The starting design was a 63-residue minibinder of three helices and a short C-terminal tail, modelled against a diamine N-acetyltransferase from Bacteroidota. All structures and binding effects here were predicted, and experiments might show otherwise.

Target sequence: MNITLRNAQKQDIPQIIELIKELALYEKALEQVSITPEELERDGFCEHPLFWIILAEHKNEIIGMSFYYIRYSTWKGKCLYLEDIIVKETYRRMGIGKLLFDATIEEAKKIDAALLTWQVLEWNTPAIHFYEKYKASFDPEWLNGKLTKEQIKHFNK

Starting binder: PPEDYELMEKFIDLIEEEVDKIEDPKDRSKFFEEMMEVADQVEDPELREQFKDELIMVFLVRL

Computed backbone of the complex, before any changes:
Amino acid sequence: MNITLRNAQKQDIPQIIELIKELALYEKALEQVSITPEELERDGFCEHPLFWIILAEHKNEIIGMSFYYIRYSTWKGKCLYLEDIIVKETYRRMGIGKLLFDATIEEAKKIDAALLTWQVLEWNTPAIHFYEKYKASFDPEWLNGKLTKEQIKHFNK
Amino acid sequence: PPEDYELMEKFIDLIEEEVDKIEDPKDRSKFFEEMMEVADQVEDPELREQFKDELIMVFLVRL
């Protein structure tokens, strides 16, 4: 097994976007992907990044990633927020999800995070079973609120 | 026994082939739960847990 983990660099952006789009297609949601290479470079590969990415690589192919950032809780302080772990479907029996999640836990330990926290779709039962092996807890009482860019743009007091 | 593990791996191969034919992600999760129920019927606890681990890996594309 020749899988290596490494931090993403800006030249990885094309393959990162490809992986994001491949997952979106597999989930019948490709049209919902609006991020651009320019946005990723500006926001993540700069002096003060908004996010970080751990890549799983096999023979120079990116086959999975962990995409995370820092969330600050007014009660708990610094938390590591896991936005996504993606495993390329053709590599799904190689334990890549575990490698990436374990590496994300190690990153949370390194920064002395108060929590490693994430969201999972309630119908994504394979992921829920995976997380339960780590004795993760889930709190279904919290609703995710949003205002779209257009709602923000046209807000009038 | 080794032949039980070999049979499990063949069954996992078939499940992987079938999951790729399912287009709706919610239906893939439903298929996963059905296969976990099948795995629960395996009497050998070590084989049962390995079977469940293999199922998780087959279905796990997004965490």

The binder's first helix presented acidic side chains to the target's Arg92 and Arg93. Its second and third helices covered the target from Trp123 to Lys133, while its tail made backbone hydrogen bonds with the target strand bearing Ile85 and Val87.

## Variant 1

Methionine in place of Phe32, isoleucine in place of Met36, tyrosine in place of Phe59 and tyrosine in place of Leu63 were predicted to diminish binding greatly. The original residues had covered a largely nonpolar target surface, including Pro126, His129 and Phe130. The variant had no reliable placement, so no single edit could be blamed.

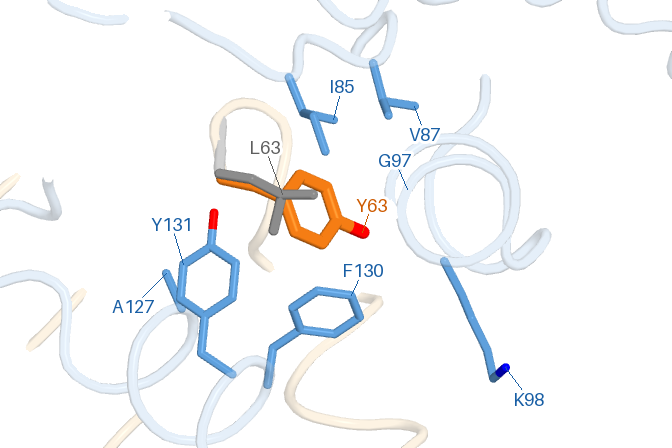
Tyrosine in place of Leu63 near target Ile85, Phe130 and Tyr131, with the old side chain gray, the new one orange and target residues blue. The close-ups each come from a single predicted structure, whose polar contacts are dashed; the text counts only contacts that most of the models share.

## Variant 2

With alanine in place of Val19, proline in place of Phe32, aspartate in place of Glu33 and tyrosine in place of Val61, the modelled interface deteriorated severely. No dependable binding arrangement emerged. Proline may have disrupted the second helix, where Phe32 and Glu33 had both met the target's Thr125.

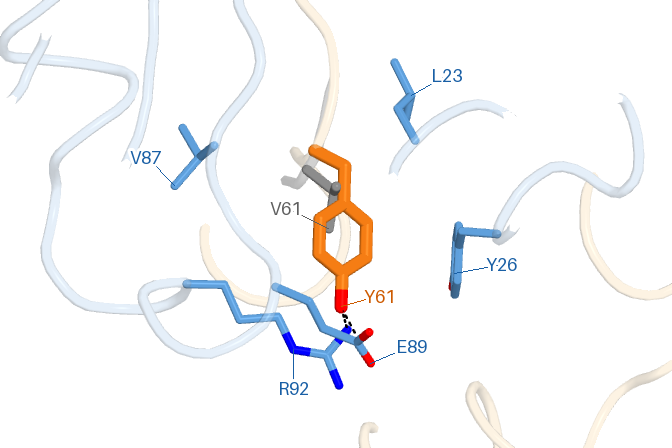
Tyrosine in place of Val61 near target Tyr26, Val87 and Glu89.

## Variant 3

Isoleucine in place of Val61 was predicted to be harmless, but no real help. The longer side chain additionally reached the target's Leu23 and Arg92, while binder Arg28 and Arg62 each lost a hydrogen bond. The starting design remained the current lead.

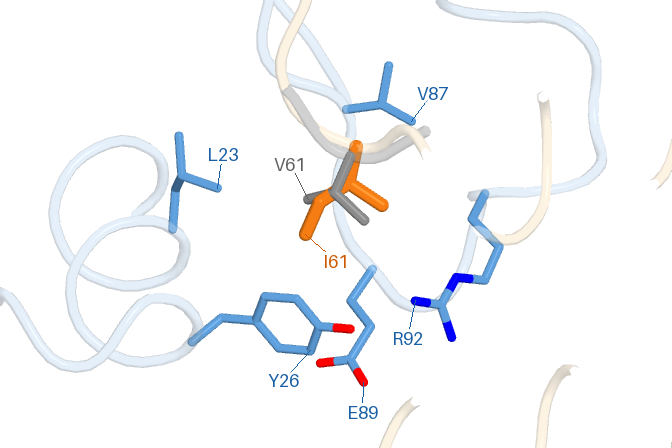
Isoleucine in place of Val61 near target Leu23, Tyr26 and Arg92.

## Variant 4

Arginine in place of Asp20, histidine in place of Arg28, leucine in place of Ser29 and aspartate in place of Glu54 were predicted to be very harmful. The binder's position became uncertain. Asp20 had paired with the target's Arg92, so reversing its charge may have contributed.

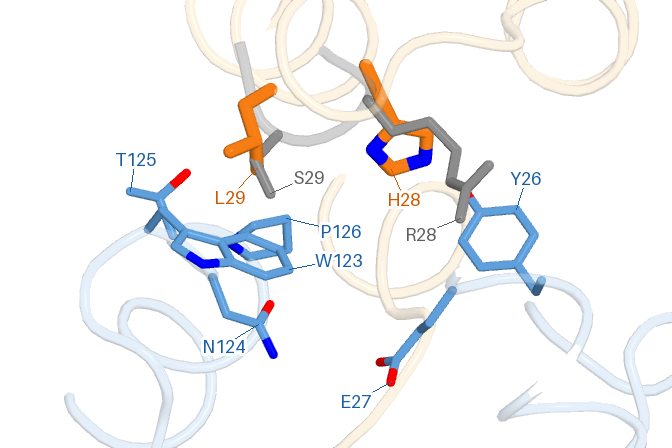
Leucine in place of Ser29 and histidine in place of Arg28 near target Tyr26 and Trp123.

## Variant 5

A variant with arginine in place of Glu9, tyrosine in place of Ile12, lysine in place of Ser29 and isoleucine in place of Val58 was predicted to bind more weakly. Positions 9 and 12 let go of the target's Arg93, and binder Asp13 and Glu16 each lost a salt bridge. Lys29 lay against the target's Trp123 and Thr125 without serine's hydrogen bond. Charge repulsion at position 9 was one plausible cause.

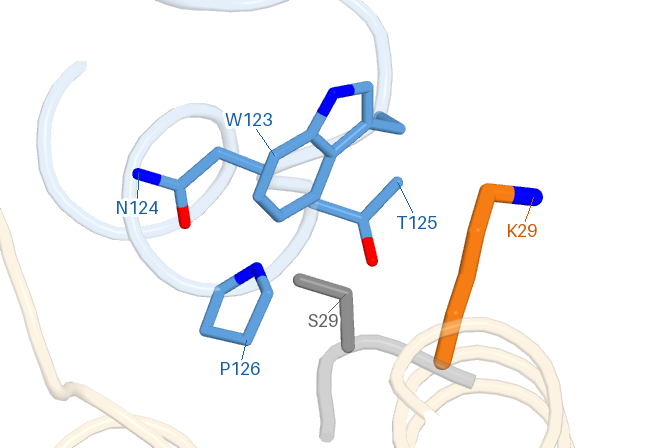
Lysine in place of Ser29 near target Trp123 and Thr125.

## Variant 6

Tyrosine in place of Glu23, asparagine in place of Lys26, tyrosine in place of Glu33 and valine in place of Ile56 were predicted to diminish binding sharply. The original residues had touched the target's Lys28, Trp123, Thr125, His129 and Phe130. Without a trustworthy model of the complex, the cause stayed unclear.

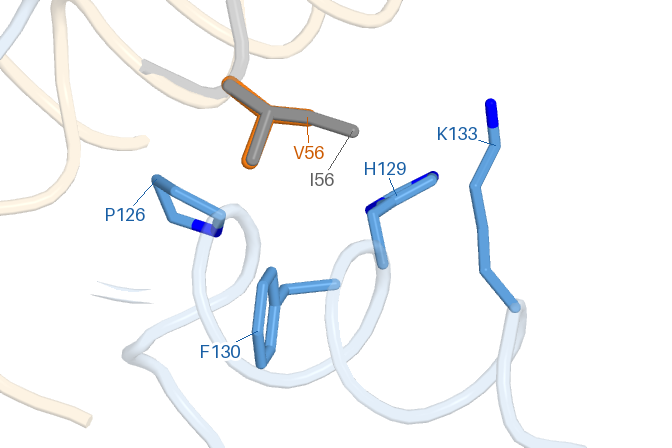
Valine in place of Ile56 near target His129 and Phe130.

## Variant 7

Alanine in place of Leu63 was predicted to boost binding. It kept the backbone hydrogen bond to the target's Ile85 and nestled against Tyr131, giving up leucine's contacts with Gly97, Ala127 and Phe130. Binder Glu49 also gained a salt bridge to target Lys133. The smaller residue perhaps let the tail sit more comfortably. This became the current lead.

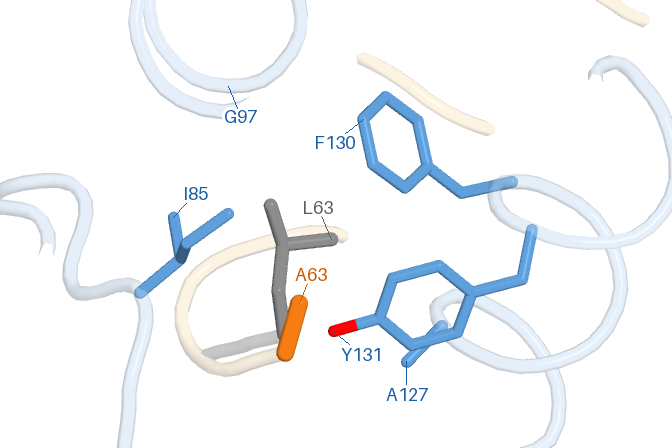
Alanine in place of Leu63 near target Ile85 and Tyr131.

## Variant 8

On this new background, isoleucine in place of Val61 left predicted binding essentially unchanged. It again added contact with the target's Arg92, but binder Asp20 came close to the similarly charged target Glu89. The edit was not kept.

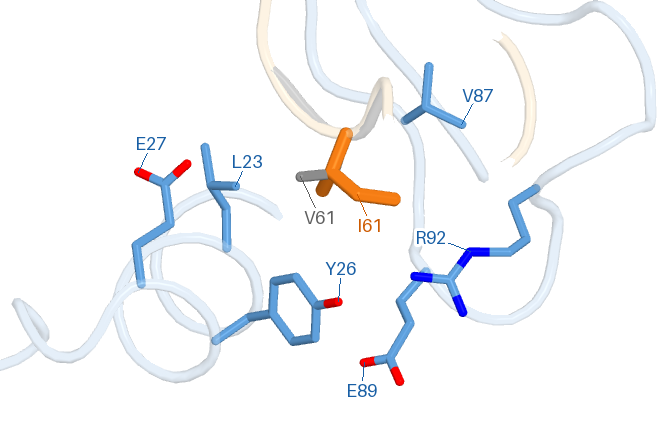
Isoleucine in place of Val61 near target Tyr26, Glu89 and Arg92.

## Variant 9

Glutamate in place of Ile12 was predicted to be harmful. It traded nonpolar contact with the target's Arg93 for a salt bridge, while binder Glu9 and Glu54 lost their bridges to that arginine. The extra acid apparently competed with existing partners.

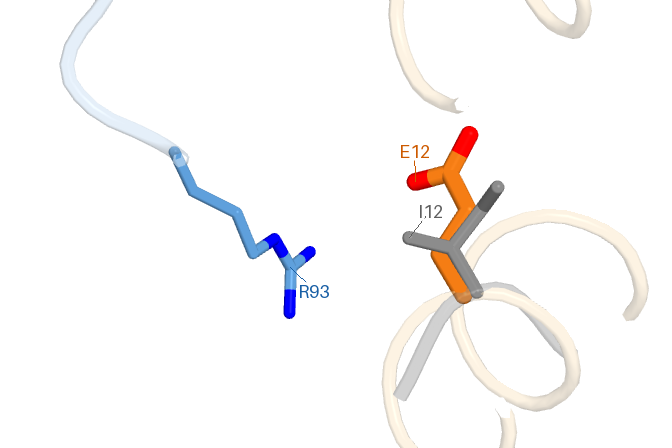
Glutamate in place of Ile12 beside target Arg93.

## Variant 10

The modelled interface deteriorated badly with threonine in place of Phe32, glutamine in place of Asp53, arginine in place of Val61 and lysine in place of Arg62. No convincing docked position remained. The edits removed an aromatic ring from the target's Pro126 and His129, neutralized a partner of its Lys133, and altered the tail beside its Asp84 and Val87.

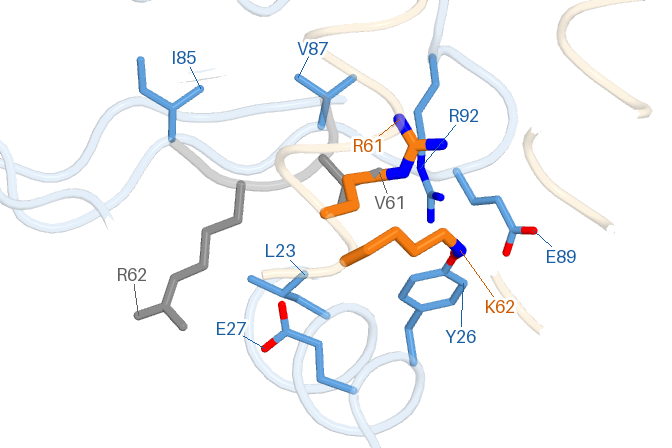
Arginine in place of Val61 and lysine in place of Arg62 near target Glu27, Val87 and Glu89.

## Variant 11

Arginine in place of Lys26 and lysine in place of Arg28 made no appreciable difference to predicted binding. They still rested on the target's Trp123 and Tyr26, respectively, although position 28 lost its hydrogen bond to the Tyr26 backbone. Either long, basic side chain seemed adequate, and the current lead stood.

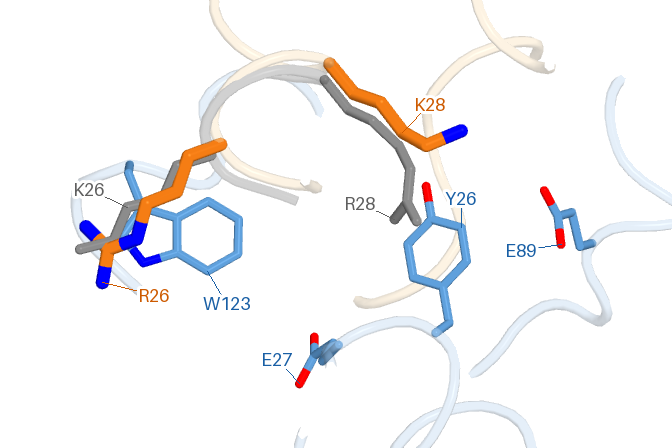
Lysine in place of Arg28 and arginine in place of Lys26 near target Tyr26 and Trp123.

## Variant 12

With alanine in place of Ser29 and aspartate in place of Met57, the modelled interface improved. Ala29 stayed against the target's Trp123, exchanging a hydrogen bond there for a backbone one to Thr125. Whereas methionine had only leaned on target Arg93, Asp57 bonded to the backbones of Arg93, Met94 and Gly95. A carboxylate suits a loop's exposed amide groups, though neither edit was tested alone. Both entered the current lead.

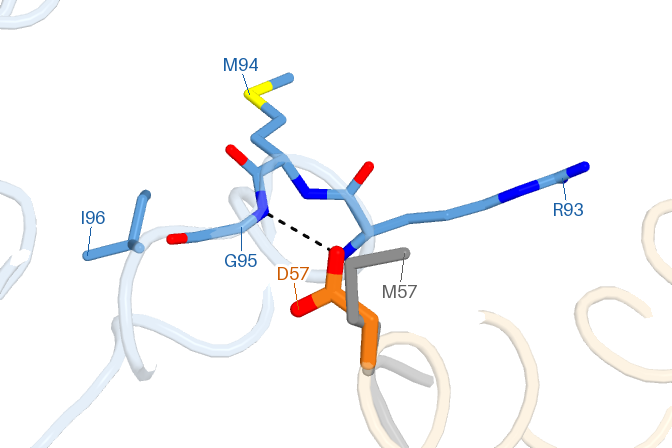
Aspartate in place of Met57 near target Arg93, Met94 and Gly95.

## Variant 13

Isoleucine in place of Phe32, isoleucine in place of Glu33, leucine in place of Glu49 and glutamine in place of Arg62 were predicted to be highly harmful. The binder could not be placed with confidence. Among the likely costs, neutral glutamine could not reproduce arginine's salt bridges to the target's Glu27 and Asp84.

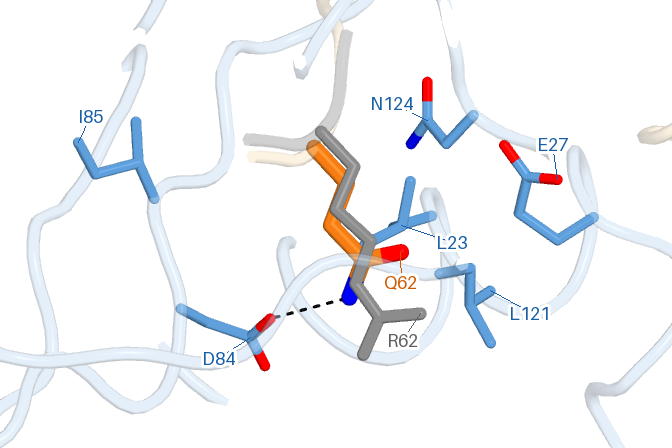
Glutamine in place of Arg62 near target Glu27, Asp84 and Asn124.

## Variant 14

Given tyrosine in place of Ile12 and glutamate in place of Val58, the binder was predicted to bind far more weakly. Glu58 added salt bridges to the target's Arg92 and Arg93, but Tyr12 only grazed Arg93, and binder Glu9 and Asp13 lost their bridges to it. The first helix seemed to have loosened its hold.

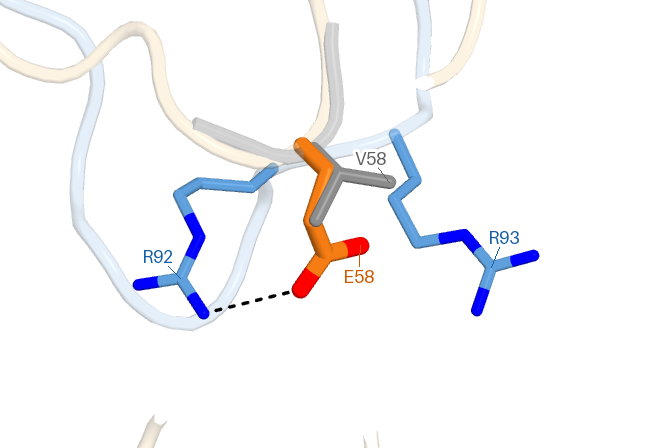
Glutamate in place of Val58 near target Arg92 and Arg93.

## Variant 15

Methionine in place of Glu16, serine in place of Val19, serine in place of Asp20 and isoleucine in place of Val61 were predicted to be helpful. Met16 traded a salt bridge for packing against the target's Arg92 and Arg93. Both serines hydrogen-bonded to Arg92, and losing Asp20 removed a like-charge clash with target Glu89. Ile61 kept valine's contacts and had twice been neutral alone, suggesting that the gain came from the first helix. All four joined the current lead.

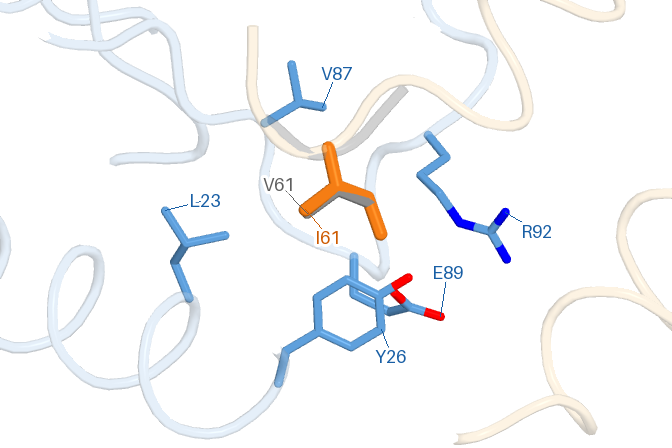
Isoleucine in place of Val61 near target Tyr26, Val87 and Arg92.

## Variant 16

Tryptophan in place of Asp13 and glutamate in place of Val58 were predicted to diminish binding drastically. Trp13 gave up a salt bridge to the target's Arg93 and found no stable partner. Glu58 paired with target Arg92, perhaps drawing it away from binder Met16, Ser19 and Ser20, which all lost their contacts with it.

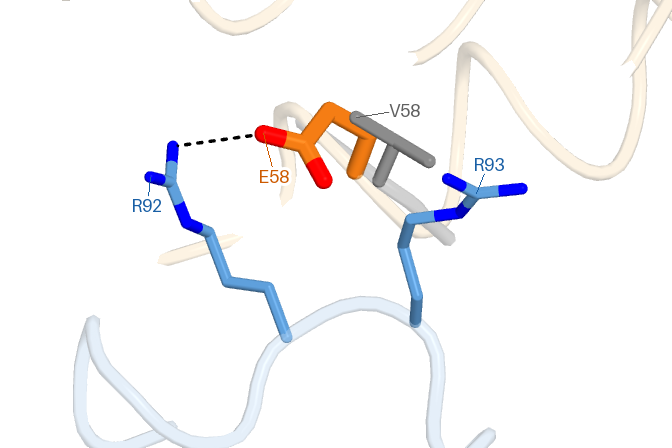
Glutamate in place of Val58 beside target Arg92 and Arg93.

## Variant 17

Histidine in place of Ser19 and threonine in place of Ile56 were predicted to weaken binding greatly. His19 still hydrogen-bonded to the target's Arg92, but the smaller, more polar Thr56 lost contact with target His129, keeping only Phe130. Binder Asp57 and Val58 also lost backbone bonds to the two target arginines, suggesting that the third helix had shifted.

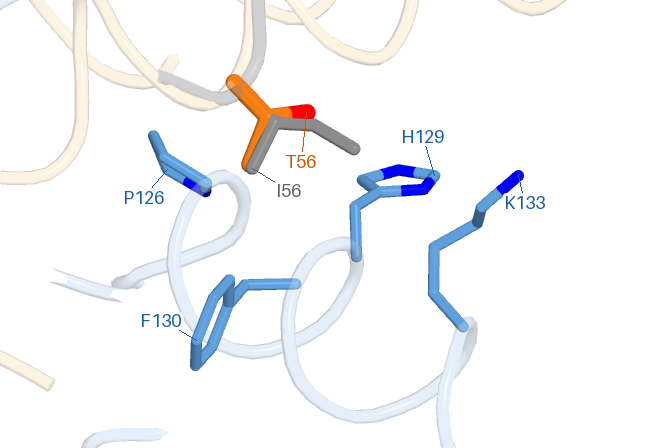
Threonine in place of Ile56 near target His129 and Phe130.

## What the predictions favored

The best design was variant 15, which carried Met16, Ser19, Ser20, Ala29, Asp57, Ile61 and Ala63 and was predicted to bind much more tightly than the start.

Final binder: PPEDYELMEKFIDLIMEESSKIEDPKDRAKFFEEMMEVADQVEDPELREQFKDELIDVFLIRA

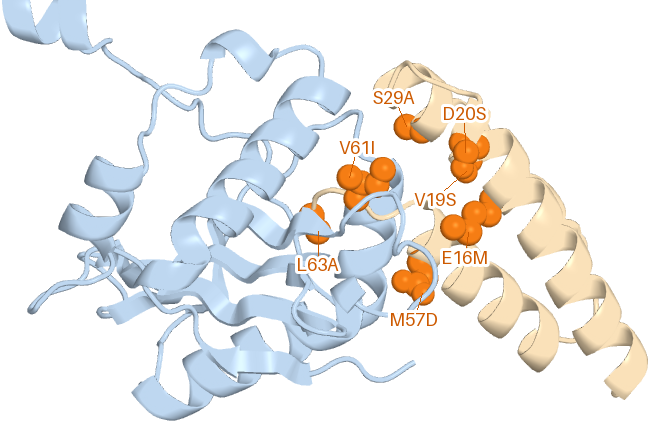
The final complex, with the target pale blue, the binder pale orange and side chains that differ from the start as orange spheres.

Around the target's Arg92 and Arg93, the predictions favored mixed chemistry: acids at binder positions 9, 13 and 54, nonpolar side chains at 12, 16 and 58, and small hydrogen-bonding ones at 19 and 20. Aspartate at 57 suited the adjoining target backbone. Extra acids at 12 or 58 were best avoided, since their new salt bridges came with the loss of existing contacts.

Along the target's Thr125 to Lys133 helix, the favored binder had Phe32 and Ile56 for packing, with acids at 49 and 53 facing the lysine. In the tail, it had valine or isoleucine at 61, arginine at 62 for the target's Glu27 and Asp84, and a small residue at 63. Every variant that replaced Phe32, Ile56 or Arg62 was predicted to bind far more weakly, so keeping them was prudent, although none was changed alone.